Editing a nanobody against an Enterobacterales DUF551 protein

A tryptophan on one strand of the target, a DUF551 domain-containing protein from Enterobacterales, sat beside a proline-rich tail, and the starting nanobody laid its CDR3 across both. The structures and binding effects described here all came from computation, not measurement. Numbering is sequential along each chain.

Target: MKWIKCSDRMPDINTWVLVAIGGRVVISANYRQWEGAKTEKGRAPRFKDLRGIIRGVTHWMPLPEPPSE

Starting nanobody: QVKLEESGGGLVQAGGSLRLSCAASERIPNLILMAWFRQAPGAEREFVAVIMWSDGSTYYADSVKGRFTISRDNAKVTVYLQMNNLKREDTAVYFCAVLRWVRRGGTPEPSAYWGQGTQVTVSS

Each mutant was built on and compared with the best design so far, called the working design.

Predicted affinity for p.Trp101Asn/p.Pro108Lys/p.Pro110His was compromised. In CDR3, Trp101 had lain against target Trp16, Leu63 and Glu65 through Pro67, Pro108 against Pro66, and Pro110 against Trp16, Ser28 and Leu63. The mutant could not be placed reliably, perhaps because polar side chains suited this largely nonpolar patch poorly.

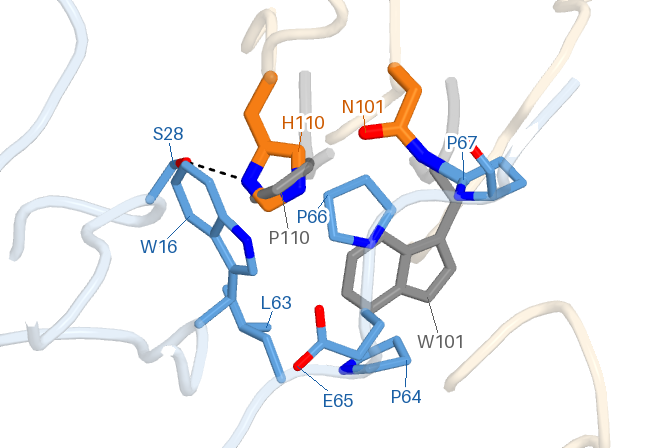
The p.Trp101Asn and p.Pro110His edits near target Trp16, Ser28 and Leu63 through Pro67, with old side chains gray, new ones orange and target residues blue. In every panel, a dashed line is a polar contact in that particular model; a bond that most other predictions lack is treated as absent in the text.

Introducing p.Leu33Met/p.Trp101Tyr decreased predicted affinity. CDR1 Leu33 had touched target Leu18. Both edits were conservative, but tyrosine offers less ring surface than tryptophan, and no dependable binding mode emerged.

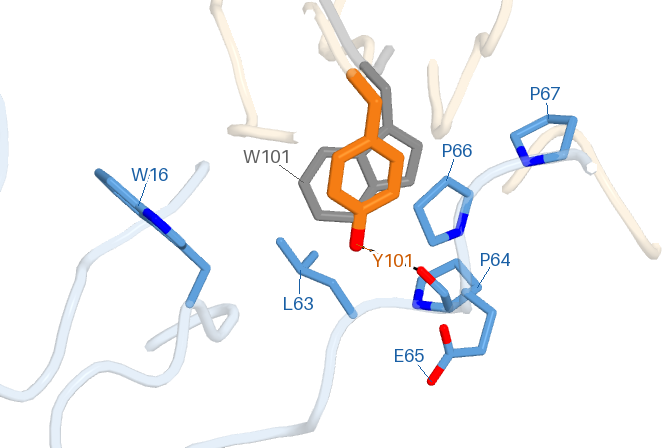
The p.Trp101Tyr edit beside target Trp16 and Leu63 through Pro67.

With p.Asn30Ile/p.Tyr59Phe/p.Trp101Leu, modelled binding deteriorated. CDR1 Asn30 had rested on target Pro67, and CDR2 Tyr59 on Trp3 and Met61. All the replacements were hydrophobic, yet the complex became uncertain, suggesting that greasiness alone was not enough.

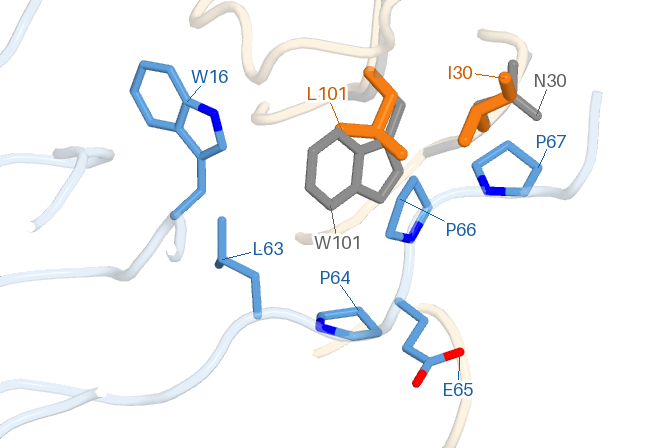
The p.Trp101Leu and p.Asn30Ile edits, overlaid on the earlier design's pose, with target Trp16 and Leu63 through Pro67.

Applying p.Leu99Asn yielded a looser predicted binder. CDR3 Leu99 had nestled against target Ile27, Ser28 and Leu63, and asparagine left no trustworthy pose. In this background, the lost nonpolar contact apparently went uncompensated.

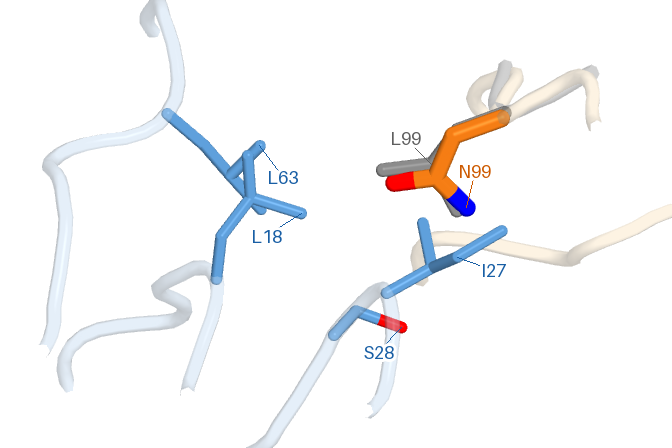
The p.Leu99Asn edit among target Leu18, Ile27, Ser28 and Leu63.

For p.Met52Phe/p.Trp101Met, computed affinity was compromised. CDR2 Met52 had bridged target Met1 and Pro64. The edits stiffened that side chain and took the ring away from binder position 101, and the docking became unreliable.

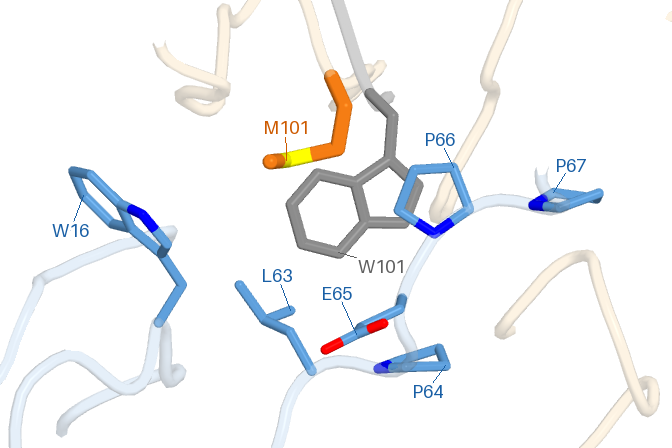
The p.Trp101Met edit with target Trp16 and Leu63 through Pro67.

Introducing p.Tyr59Leu/p.Leu99Phe left predicted affinity about unchanged. Binder Leu59 kept target Trp3 but lost Met61, while Phe99 only grazed Ser28. In the framework, Phe37 and Trp114 let go of target Ile27, and Phe47 picked up Val26. The contacts did not explain why these losses cost so little, and the edits were not kept.

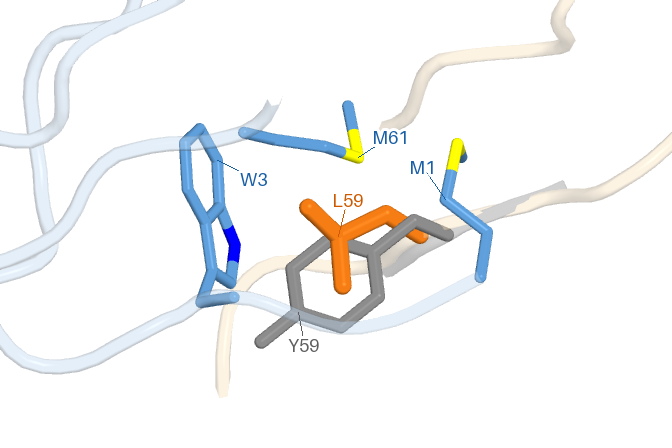
The p.Tyr59Leu edit near target Met1, Trp3 and Met61.

With p.Trp101Met alone, modelled binding deteriorated, and no convincing pose remained. This isolated the binder's tryptophan: a flexible chain probably could not replace a broad, flat ring spanning target Trp16 and the tail prolines.

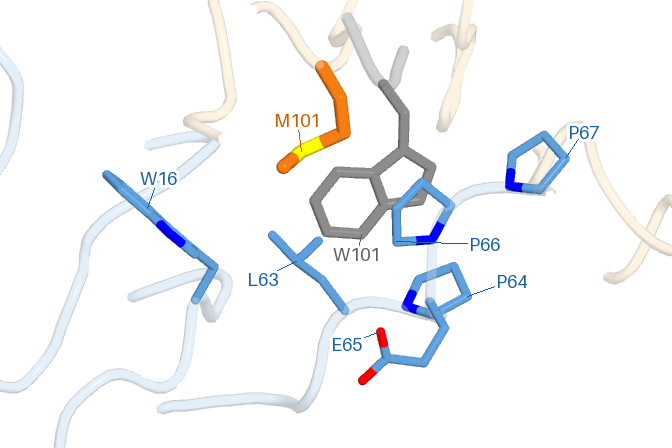
The p.Trp101Met edit beside target Trp16 and Leu63 through Pro67.

The p.Thr107Ser edit yielded a predicted binder roughly equivalent to the working design. Neither side chain at this CDR3 position touched the target steadily, so losing a methyl group presumably mattered little. Threonine stayed.

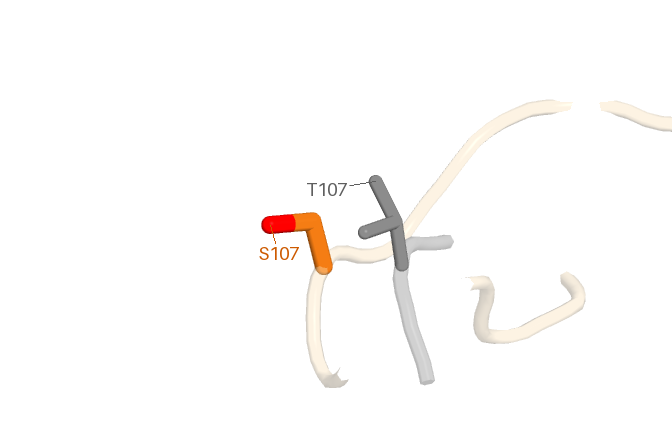
The p.Thr107Ser edit, with no target residue close enough to draw.

Predicted affinity for p.Leu33Trp/p.Leu99Phe was compromised. Large rings replaced the leucines facing target Leu18, Ile27, Ser28 and Leu63, and the binder found no secure placement. Phe99 had been tolerated earlier, so crowding by Trp33, or by the pair, seemed plausible.

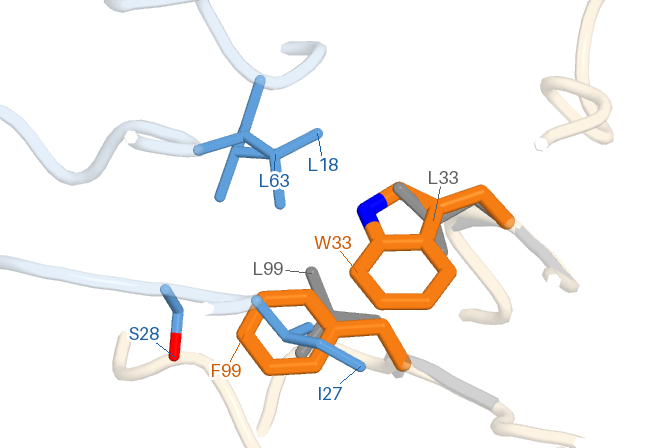
The p.Leu99Phe and p.Leu33Trp edits, overlaid on the earlier design's pose, with target Leu18, Ile27, Ser28 and Leu63.

Introducing p.Tyr59Asn increased predicted affinity. Where tyrosine had simply leaned on target Trp3 and Met61, asparagine hydrogen-bonded to Trp3 and the Met1 backbone while still touching Met61. The short amide seemed well matched to the polar groups at the target's N-terminus, although binder Trp101 lost its contact with Leu63. This became the working design.

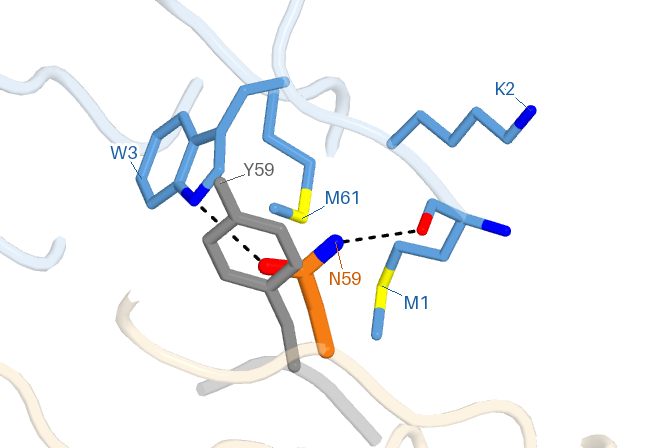
The p.Tyr59Asn edit near target Met1, Lys2, Trp3 and Met61.

With p.Asn59Lys/p.Pro110Leu, modelled binding deteriorated sharply, leaving no reliable pose. Lysine is longer than asparagine and cannot accept hydrogen bonds through its side chain, while leucine removed the rigid ring lying on target Trp16 and Ser28. Either could have been responsible.

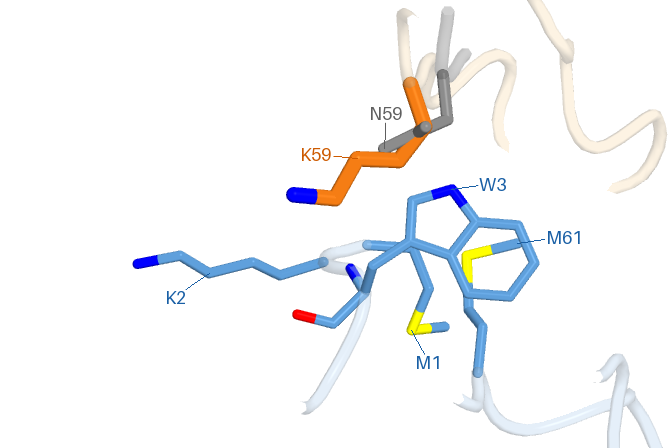
The p.Asn59Lys edit near target Met1, Lys2, Trp3 and Met61.

Applying p.Arg104Phe/p.Pro110Leu yielded a far looser predicted binder, again without a credible placement. CDR3 Arg104 had made no steady target contact, so suspicion fell on losing Pro110, which may also have shaped the loop. That edit was never tested alone, however.

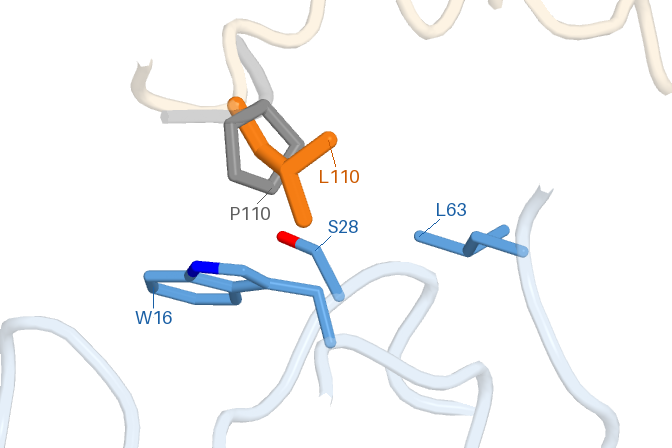
The p.Pro110Leu edit, overlaid on the earlier design's pose, with target Trp16, Ser28 and Leu63.

For p.Asn30Pro/p.Leu33Gly, computed affinity was badly compromised. Binder Asn30 had touched target Pro67, while Leu33 now only brushed Leu18 and Leu63. Losing the pose seemed out of proportion to such modest contacts, so proline and glycine may have disturbed the CDR1 backbone.

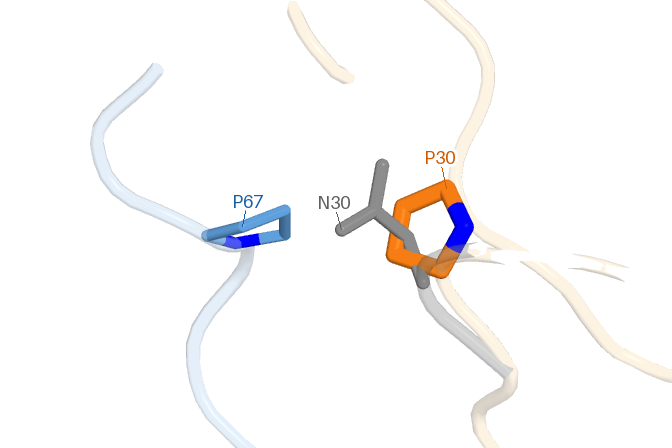
The p.Asn30Pro edit beside target Pro67.

Introducing p.Arg103Leu/p.Ala112Glu greatly increased predicted affinity. CDR3 Arg103 had hydrogen-bonded to the backbone of target Pro67, Ser68 and Glu69, whereas leucine merely skimmed Glu69. Further along the loop, Ala112 had hardly reached target Ile27, but glutamate lay against it and hydrogen-bonded to Ser28. The new contacts pointed to Glu112 as the likelier contributor, though neither edit was isolated. Both entered the working design.

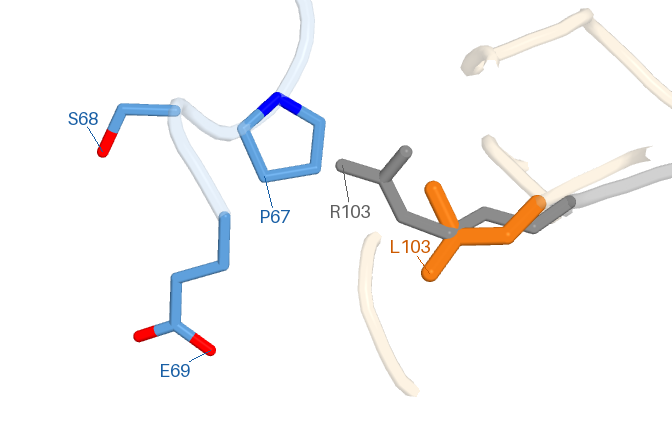
The p.Arg103Leu edit beside target Pro67, Ser68 and Glu69.

With p.Ile32Pro/p.Leu33Phe/p.Asn59Gln, modelled binding deteriorated sharply, and the pose became uncertain. Binder Ile32 had met target Pro64, Leu33 had met Leu18, and Asn59 had hydrogen-bonded to Trp3. A constrained backbone, a bulkier ring or an overlong amide could each have spoiled the fit.

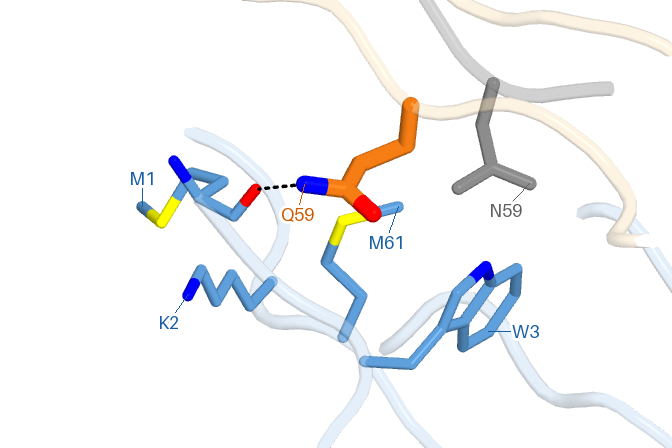
The p.Asn59Gln edit near target Met1, Lys2, Trp3 and Met61.

Applying p.Val98Leu/p.Leu99Asn/p.Leu103Arg yielded a tighter predicted binder. In CDR3, Leu98 lightly touched target Ile27, where valine had made no steady contact. Asn99 gave up Leu63 but stayed against Ile27 and hydrogen-bonded to its backbone and to Ser28. The restored Arg103 formed a salt bridge with Glu69 and a hydrogen bond to the Pro67 backbone. Binder Ile32, Leu33 and Phe37 also gained contacts with target Leu63, Ile27 and Val25, respectively.

Since p.Leu99Asn alone had lowered predicted affinity in the starting design, its effect probably depended on context, perhaps on Leu98 or Glu112. No single edit could be credited, and all three were kept.

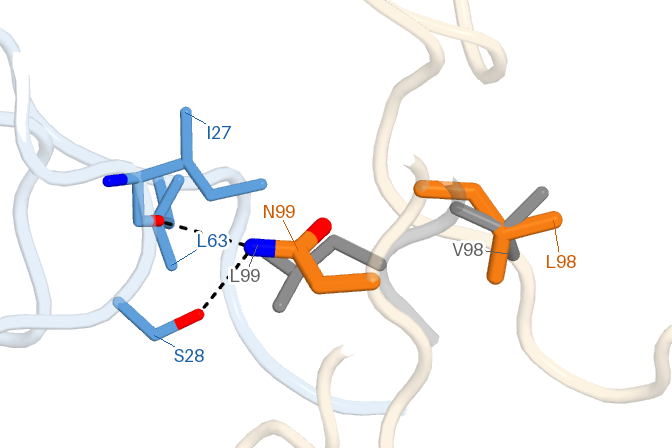
The p.Leu99Asn and p.Val98Leu edits near target Ile27, Ser28 and Leu63.

The best design overall thus carried p.Tyr59Asn/p.Val98Leu/p.Leu99Asn/p.Ala112Glu. It was predicted to bind far better than the start, with a confidently modelled interface.

Final nanobody: QVKLEESGGGLVQAGGSLRLSCAASERIPNLILMAWFRQAPGAEREFVAVIMWSDGSTNYADSVKGRFTISRDNAKVTVYLQMNNLKREDTAVYFCALNRWVRRGGTPEPSEYWGQGTQVTVSS

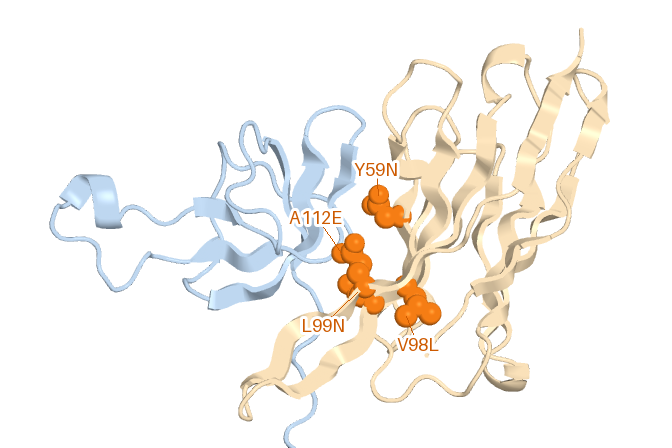
The final complex, with the target pale blue, the binder pale orange and side chains differing from the start shown as orange spheres.

The predictions favored a nonpolar core with well-placed polar partners around it. Target Trp16 and the proline-rich tail were best served by binder Trp101, supported by Pro108 and Pro110. Binder Ile32, Leu33, Phe37, Phe47 and Met52 supplied hydrophobic cover for target Leu18, Val25, Ile27, Leu63 and Pro64. Among polar contacts, the clearest preference was a short amide at binder position 59 for target Met1 and Trp3. In combination, the predictions also favored Glu112 and Asn99 facing target Ile27 and Ser28, with Leu98 alongside. Arg103 complemented target Glu69, though it was not essential.

They disfavored replacing Trp101 and installing Asn99 alone in the starting design. On the weaker evidence of combined edits, they also argued against replacing Pro110, lengthening Asn59, putting rings at position 33, or adding proline or glycine to CDR1.